Interviewer: What surface does this antibody Fv cover on its target, a bacterial YdhG-like domain-containing protein?

Designer: A mostly helical face, with some neighbouring loop and strand. Every structure and binding outcome here is computed rather than measured.

Interviewer: The target's sequence is: MATMQPKSTRKPPEPSDDHAPIAAWIKSTMPDLQPILAHLDGQIRKALPEASYALKWKKAYYGLPDKGWVIELVAYDVSVNVVFFAGAKFDPPPPLGEGSRYVKVRSLEEAKATTVASWIGQAGEHPGWK

The starting heavy chain (HC) and light chain (LC), each numbered sequentially, are: VH: EVQLQESGPGLVKPSETLSLTCTVSGFSVSNRFVSWVRQPPGKGLEWLGVMFYYAGPFYNSVFKSRLTISKDNSKNQVSLKLSSVTAADTAVYYCARSENWDGIIQYWGQGTLVTVSS VL: DIVLTQSPDSLAVSLGERATINCRASESVYGILYNNLHWFQQKPGQPPKLLIYRASNRESGIPDRFSGSGSRTDFTLTISSLQAEDVAVYYCHQNVQLPLTFGGGTKVEIK

Predicted starting complex, target first:
Amino acid sequence: MATMQPKSTRKPPEPSDDHAPIAAWIKSTMPDLQPILAHLDGQIRKALPEASYALKWKKAYYGLPDKGWVIELVAYDVSVNVVFFAGAKFDPPPPLGEGSRYVKVRSLEEAKATTVASWIGQAGEHPGWK
Amino acid sequence: EVQLQESGPGLVKPSETLSLTCTVSGFSVSNRFVSWVRQPPGKGLEWLGVMFYYAGPFYNSVFKSRLTISKDNSKNQVSLKLSSVTAADTAVYYCARSENWDGIIQYWGQGTLVTVSS
Amino acid sequence: DIVLTQSPDSLAVSLGERATINCRASESVYGILYNNLHWFQQKPGQPPKLLIYRASNRESGIPDRFSGSGSRTDFTLTISSLQAEDVAVYYCHQNVQLPLTFGGGTKVEIK
């Protein structure tokens, strides 16, 4: 599916400076994921202080001026996907996906890994989904 | 060529502030992680903290109350201040940089000895 | 914090013989992709020099006699045939979590 993905017909979500929808969304996720999401959200906001936000399709989006959406968080039942829209250009690339690459985070220990912090920093340096 | 050079006073009096500067070349502090590490004479390596290029510093909690790390992008420098020093702070101080985004510390300065003498 | 415990504190080995240094982490250093455990060599008057990264990968320019192994919490640095220039202090280091930490060091000498 990933190697033959047709051009998306979805429009990028409208950005907002209001973080409250993401905070509320985190509280609605599975209890065991809430510490993971809270850590990732805090890390992203610290690394990308200019970030704008959106919550759409049950996904949290983090964007930057002139770069569009650079990070997406998706909550499942036992894991969080951290999606990097320019992830193919990262060093190292996140392990899953193709152009937009991602990693599955299953514990707070994994969320605290310096590799995740590094990918979040790299996301701020590349154009994403505009 | 990547180079890091520590500079500052080699002698500091007890209770005063140790102040060092890391001047770098071959890369920009605006897009690389720089750590400070020290080594008391005859002893092991102690990591003091890191300056993230995209965020503020992170400090080893042992030193956090006395430690300030800052950077100056225009001068390509990272600075270290350690307040209220004692003889236990006598050490060789290194600045060091990672090769890759993963933060492995590969490039080290030559180090500078700071002696705290009463 | 992740505590790295090296053993032994010092080691005397005859030239040409095998030297083995151990590092135990208080919690796993396997992050999302790798064992984030690295080995440094430090000779007197010099800064540390990276030998092995991510448990088992030799840094460019490091001789074949140096090798690393292990996973998660238990790691070993091996010098298969000790040379005179290998007299140094060896440190393990983790960068999986902040704060970054080093082991206490192992001094290697010629017997």

How do they meet the target?

Designer: LC Ile32 and Leu33 rest against a largely hydrophobic patch including target Val103, Pro95 and Trp119. The backbone of LC Asn95 and Val96 hydrogen-bonds to target Thr114. HC Tyr54 lies against target Ala47 and Gly121, and HC Trp101 against target Asp91 and Gln122.

Interviewer: In the first trial, is predicted binding enhanced by LC Ile32Tyr?

Designer: No, greatly diminished. The isoleucine, in CDR-L1, nestles among target Val103, Glu110, Val116 and Trp119. With tyrosine, the complex cannot be modelled reliably. Probably the site suits a compact, greasy side chain and lacks room for a ring.

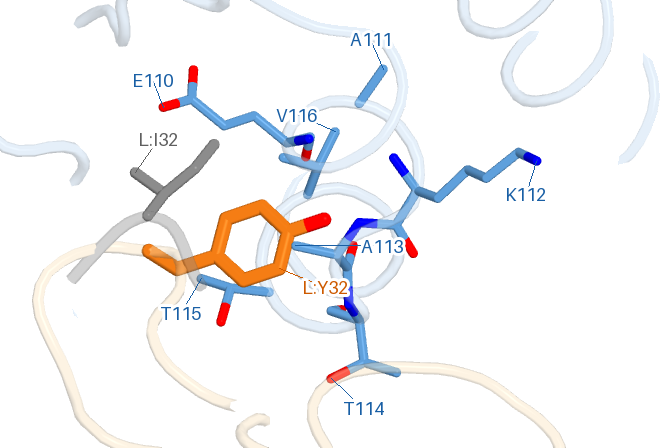
LC Ile32Tyr laid onto the earlier pose near target Glu110 and Val116, with the old side chain gray, the new one orange and target residues blue. Each close-up shows one of several predicted models, with close polar atoms joined by dashes; some don't hold up in repeat predictions, and the text doesn't count them.

Interviewer: Tell me whether LC Leu98Phe gains or loses predicted affinity.

Designer: It gains, and becomes the running best. The CDR-L3 leucine only grazes target Thr114, whereas the broader phenylalanine settles against it, plausibly filling a gap. The heavy chain adjusts too: HC Tyr54 reaches target Glu125 but loses a hydrogen bond to Ala117's backbone, and HC Trp101 trades target Asp91 for Gly121.

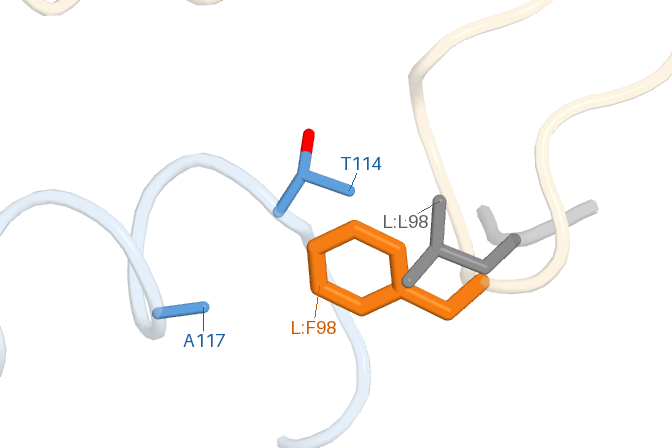
LC Leu98Phe with target Thr114 and Ala117.

Interviewer: Is LC Leu100Arg expected to be a poorer binder than the running best?

Designer: Yes, far poorer. This CDR-L3 leucine hardly meets target Thr114, yet arginine leaves no trustworthy model of the complex. So faint a contact doesn't explain that; perhaps a long, charged side chain upsets the loop or the pairing of the chains.

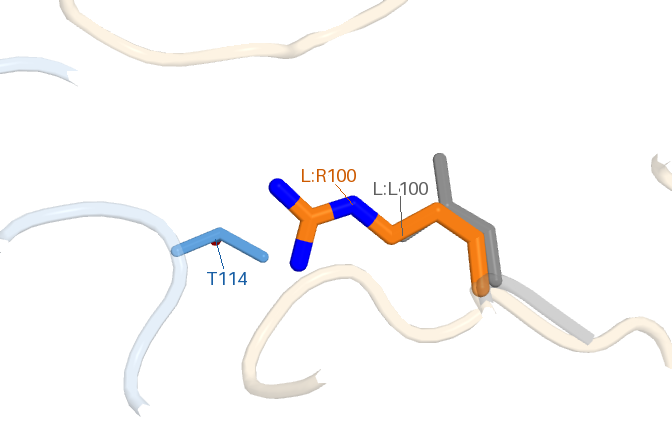
LC Leu100Arg laid onto the earlier pose, with target Thr114.

Interviewer: Does HC Tyr54Gly reduce the predicted affinity?

Designer: No, it raises it, and we keep the swap. In the running best, this CDR-H2 tyrosine lies against target Lys67, Gly124 and Glu125. Glycine gives those up and forms a backbone-to-backbone hydrogen bond with target Ala47. I infer that removing the ring lets the loop approach more closely.

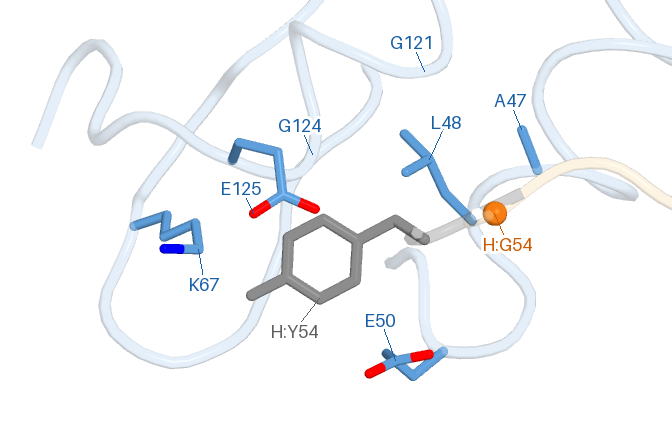
HC Tyr54Gly with target Ala47, Lys67, Gly124 and Glu125.

Interviewer: Imagine a version differing from the running best only by LC Gln97Tyr. How would its computed affinity compare?

Designer: Roughly unchanged, so glutamine stays. In CDR-L3, it skims target Glu109, Lys112 and Thr114. Tyrosine leans properly against target Glu109, Lys112 and Ala113, and LC Val96 gains a backbone hydrogen bond to target Thr114. The added contact brings no evident benefit.

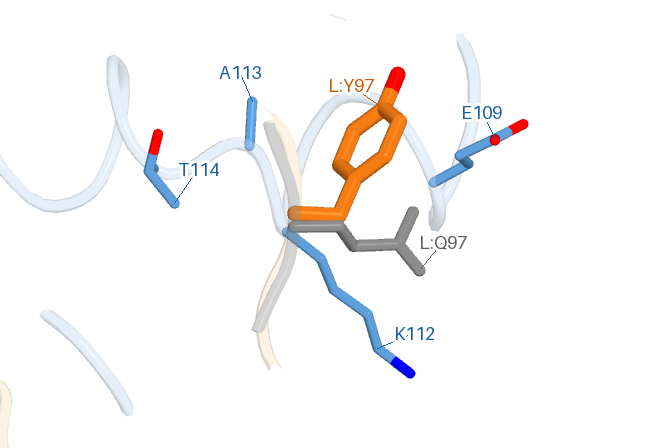
LC Gln97Tyr with target Glu109, Lys112, Ala113 and Thr114.

Interviewer: Claim: HC Tyr53Lys/LC Tyr34Met and the running best are predicted to bind about equally. True or false?

Designer: False; the variant does worse. In CDR-H2, lysine keeps the tyrosine's contact with target Glu125 and adds a salt bridge. In CDR-L1, methionine loses a faint touch on target Pro92. Exposed salt bridges often barely repay the cost of shedding water, but either swap could be responsible.

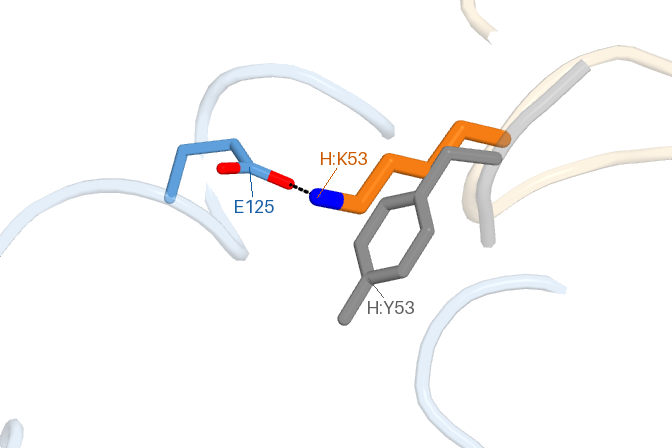
HC Tyr53Lys with target Glu125.

Interviewer: Does LC Ile32Met enhance modelled binding?

Designer: No, it diminishes it sharply. Isoleucine contacts target Val103 and Trp119; methionine keeps Trp119 but leaves Val103 for Pro95 and Thr115. Next door, LC Leu33 loses target Pro92, Pro95 and Trp119. Given the tyrosine result too, this site seems to need isoleucine's short, branched shape as well as its hydrophobicity.

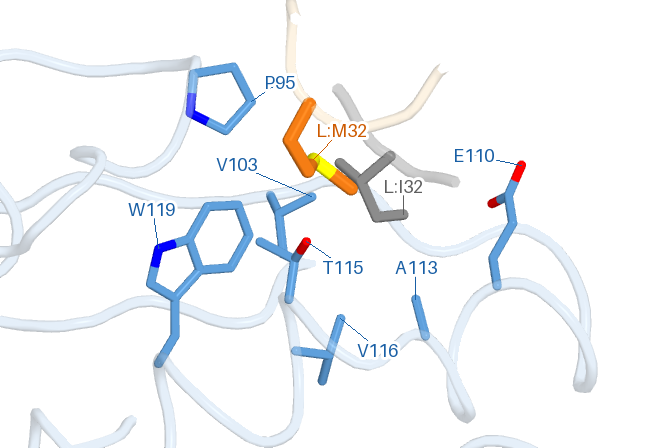
LC Ile32Met with target Pro95, Val103, Thr115 and Trp119.

Interviewer: Is HC Phe33Gly/Tyr53Phe/Pro57Gly predicted to gain or lose affinity?

Designer: Neither, so none is kept. In CDR-H1, HC Gly33 drops a marginal contact with target Ser118. HC Phe53 meets target Gly121 where tyrosine met Glu125. HC Gly57 preserves proline's hydrogen bond to target Lys46, which uses the binder's backbone. Elsewhere, LC Gln97 gains target Lys112 and HC Trp101 loses target Gly121. Small effects may be cancelling.

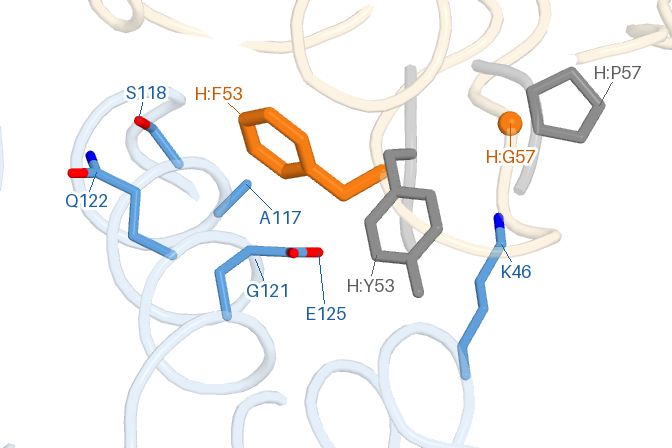
HC Tyr53Phe/Pro57Gly with target Lys46, Gly121 and Glu125.

Interviewer: Should we expect HC Tyr53Thr/Trp101Met to bind more poorly than the running best?

Designer: No, it is predicted to bind better, and both swaps carry forward. Threonine hydrogen-bonds to target Glu125, which tyrosine merely rested against. In CDR-H3, methionine keeps tryptophan's backbone bond to target Ser118 and contact with Gln122. It gives up target Gly121 and Glu125 but meets Asp91, adding a backbone bond there.

The gain comes despite HC Pro57, LC Ile32 and LC Leu33 losing target Lys46, Trp119 and Pro92, respectively. Slimmer side chains may sit more easily against this helix, though neither swap can be credited alone.

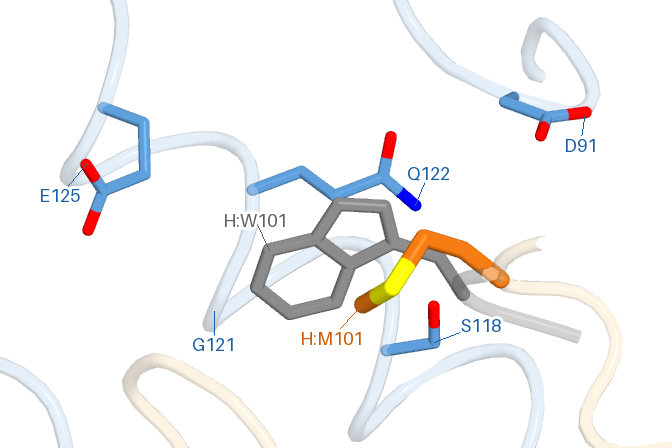
HC Trp101Met with target Asp91, Ser118 and Gln122.

Interviewer: Does LC Glu27Tyr/Ser28Asn/Asn95Thr reduce computed affinity?

Designer: No, it leaves it about as is, and the running best stands. In CDR-L1, LC Tyr27 reaches target Glu109, where glutamate had no lasting contact, while position 28 stays clear either way. LC Thr95 retains the bond to target Thr114, understandably, since it comes from the backbone. Hydrogen bonds also appear from HC Pro57 to target Lys46 and from LC Gln97 to target Glu109, without net gain.

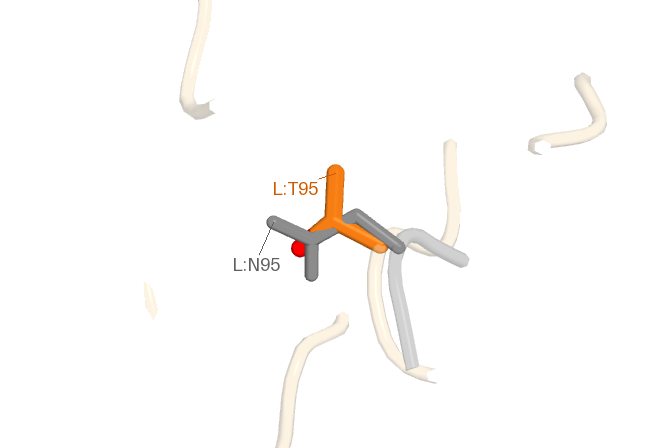
LC Asn95Thr, with no target residue close enough to be drawn.

Interviewer: Suppose the only changes are HC Ala55Thr/LC Phe98Ser. How would predicted affinity compare?

Designer: Much lower, with no dependable placement of the binder. The CDR-H2 alanine lightly brushes target Lys46, Ala47, Ala117 and Gly121, so a branched threonine may crowd it. Serine removes the ring that covers target Thr114. Either or both could do the damage.

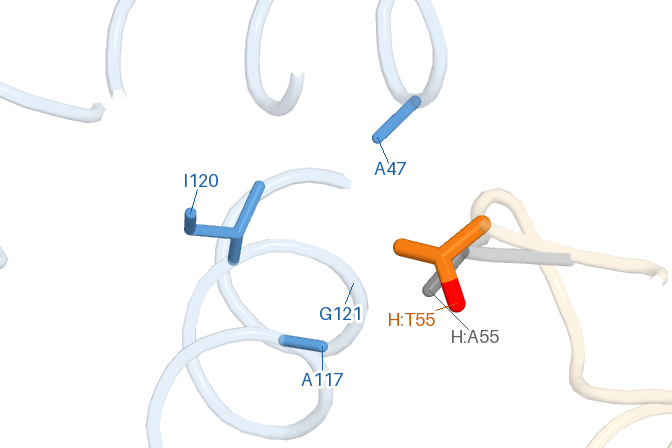
HC Ala55Thr with target Ala47, Ala117, Ile120 and Gly121.

Interviewer: True or false: HC Phe58Tyr and the running best have about equal predicted affinity?

Designer: True, so the swap isn't adopted here. Both rings, in CDR-H2, only skirt target Gln43, Lys46 and Ala117. The added hydroxyl apparently finds no partner.

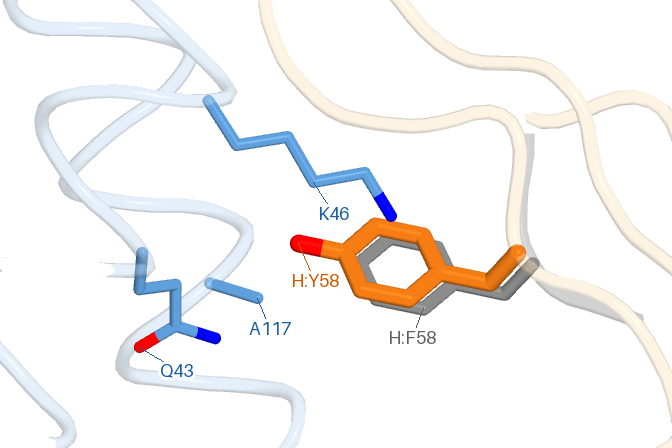
HC Phe58Tyr with target Gln43, Lys46 and Ala117.

Interviewer: Is predicted binding enhanced by HC Phe58Tyr/HC Glu99Arg/LC Gln97His?

Designer: Yes, and all three join the running best. HC Tyr58 remains peripheral, and neither residue at HC 99, in CDR-H3, holds a contact with the target. LC His97 replaces glutamine's glancing touches with firm contact against target Glu109 and Lys112, and hydrogen-bonds to Glu109's backbone.

That makes histidine an attractive explanation, since HC Phe58Tyr alone changed little. But the charge reversal could act on loop shape or on acidic target residues at a distance, so the credit stays open.

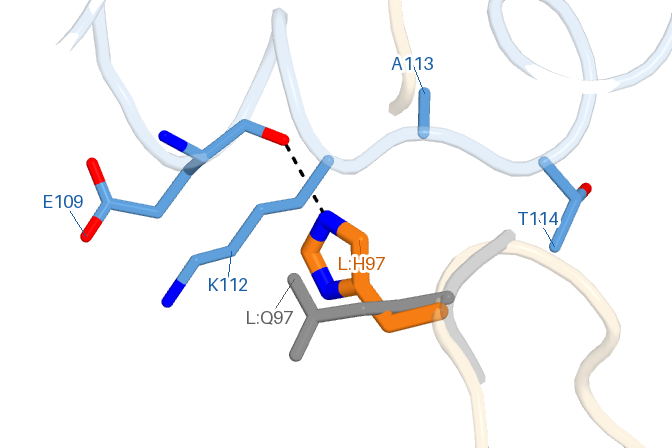
LC Gln97His with target Glu109, Lys112, Ala113 and Thr114.

Interviewer: Does HC Gly54Tyr/Asn100Leu gain or lose affinity in the predictions?

Designer: It loses heavily, and no convincing complex emerges. Glycine now sits lightly beside target Lys46 and Ala47, and the CDR-H3 asparagine against target Asp91. Restoring the ring may obstruct the loop's approach, consistent with the earlier trial, while leucine offers a carboxylate no polar partner. Their shares can't be separated.

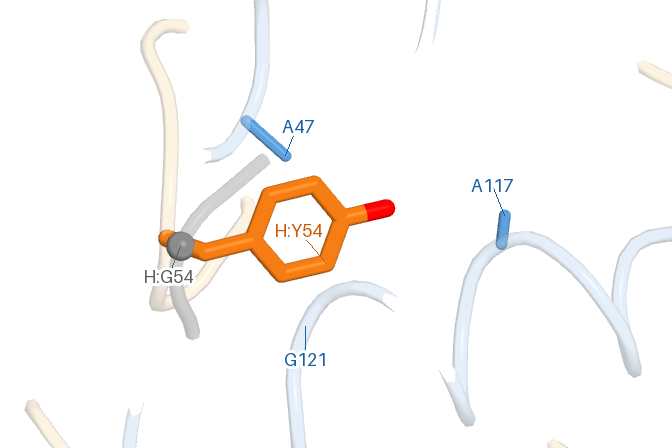
HC Gly54Tyr with target Ala47, Ala117 and Gly121.

Interviewer: Is HC Phe33Tyr a poorer binder than the running best, as modelled?

Designer: No, an equivalent one, so phenylalanine stays. It now rests against target Ser118; tyrosine does likewise and adds a hydrogen bond, while HC Met101 regains its backbone bond to target Asp91. These bonds may simply replace ones to water.

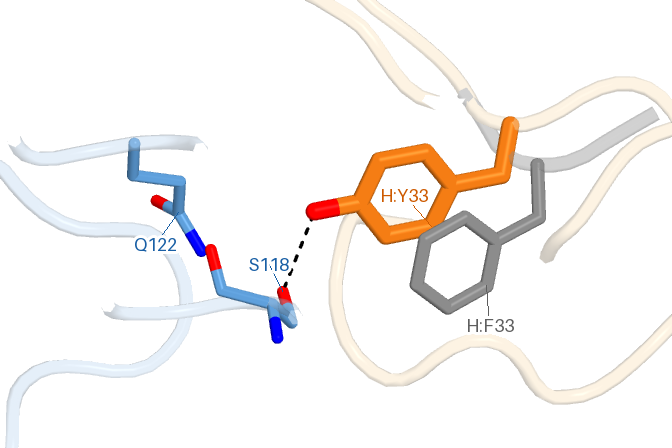
HC Phe33Tyr with target Ser118 and Gln122.

Interviewer: Does HC Phe33His reduce the expected affinity?

Designer: No, it stays about level, and the running best is unchanged. The smaller, more polar ring scarcely reaches target Ser118. With tyrosine and the earlier glycine combination also neutral, this contact seems to contribute little.

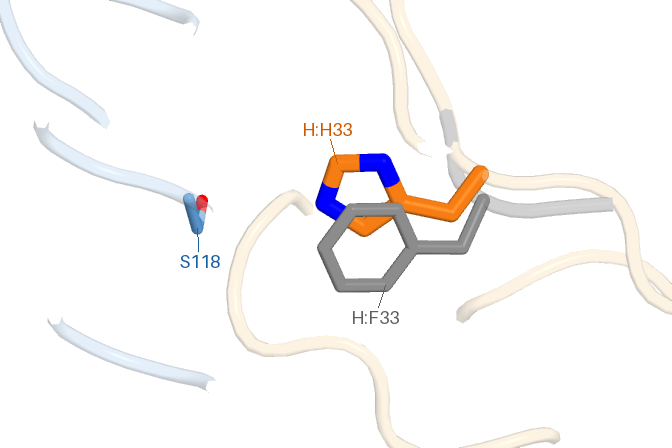
HC Phe33His with target Ser118.

Interviewer: Which design is best overall?

Designer: The one carrying HC Tyr53Thr/Tyr54Gly/Phe58Tyr/Glu99Arg/Trp101Met and LC Gln97His/Leu98Phe. It is predicted to bind far better than the start, with a confidently modelled interface.

Its sequences are: VH: EVQLQESGPGLVKPSETLSLTCTVSGFSVSNRFVSWVRQPPGKGLEWLGVMFTGAGPYYNSVFKSRLTISKDNSKNQVSLKLSSVTAADTAVYYCARSRNMDGIIQYWGQGTLVTVSS VL: DIVLTQSPDSLAVSLGERATINCRASESVYGILYNNLHWFQQKPGQPPKLLIYRASNRESGIPDRFSGSGSRTDFTLTISSLQAEDVAVYYCHQNVHFPLTFGGGTKVEIK

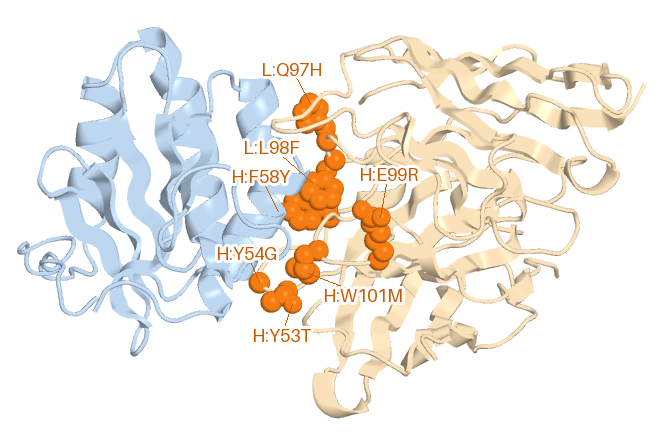
The final complex, with the target pale blue, the binder pale orange and side chains that differ from the start as orange spheres.

Interviewer: What does this target want from a binder?

Designer: On the light chain, the predictions favor compact, branched Ile32 against target Val103, with Leu33 covering target Pro95 and Trp119. Around target Thr114, they favor backbone hydrogen bonds from LC 95 and 96 and an aromatic ring at LC 98.

On the heavy chain, they favor glycine at 54 near target Ala47, and retain Phe52 against target Ala117 and polar Asn100 beside target Asp91. Small, polar HC Thr53 at target Glu125 and flexible HC Met101 at target Asp91 and Gln122 are supported as a pair. LC His97, by target Glu109 and Lys112, is supported only alongside HC Tyr58 and Arg99.

They disfavor tyrosine or methionine at LC 32, arginine at LC 100 and, judging from combined swaps, probably added bulk at HC 54 and 55. HC 33 and 58 tolerate the changes tried, and an extra contact or salt bridge does not by itself promise better predicted binding.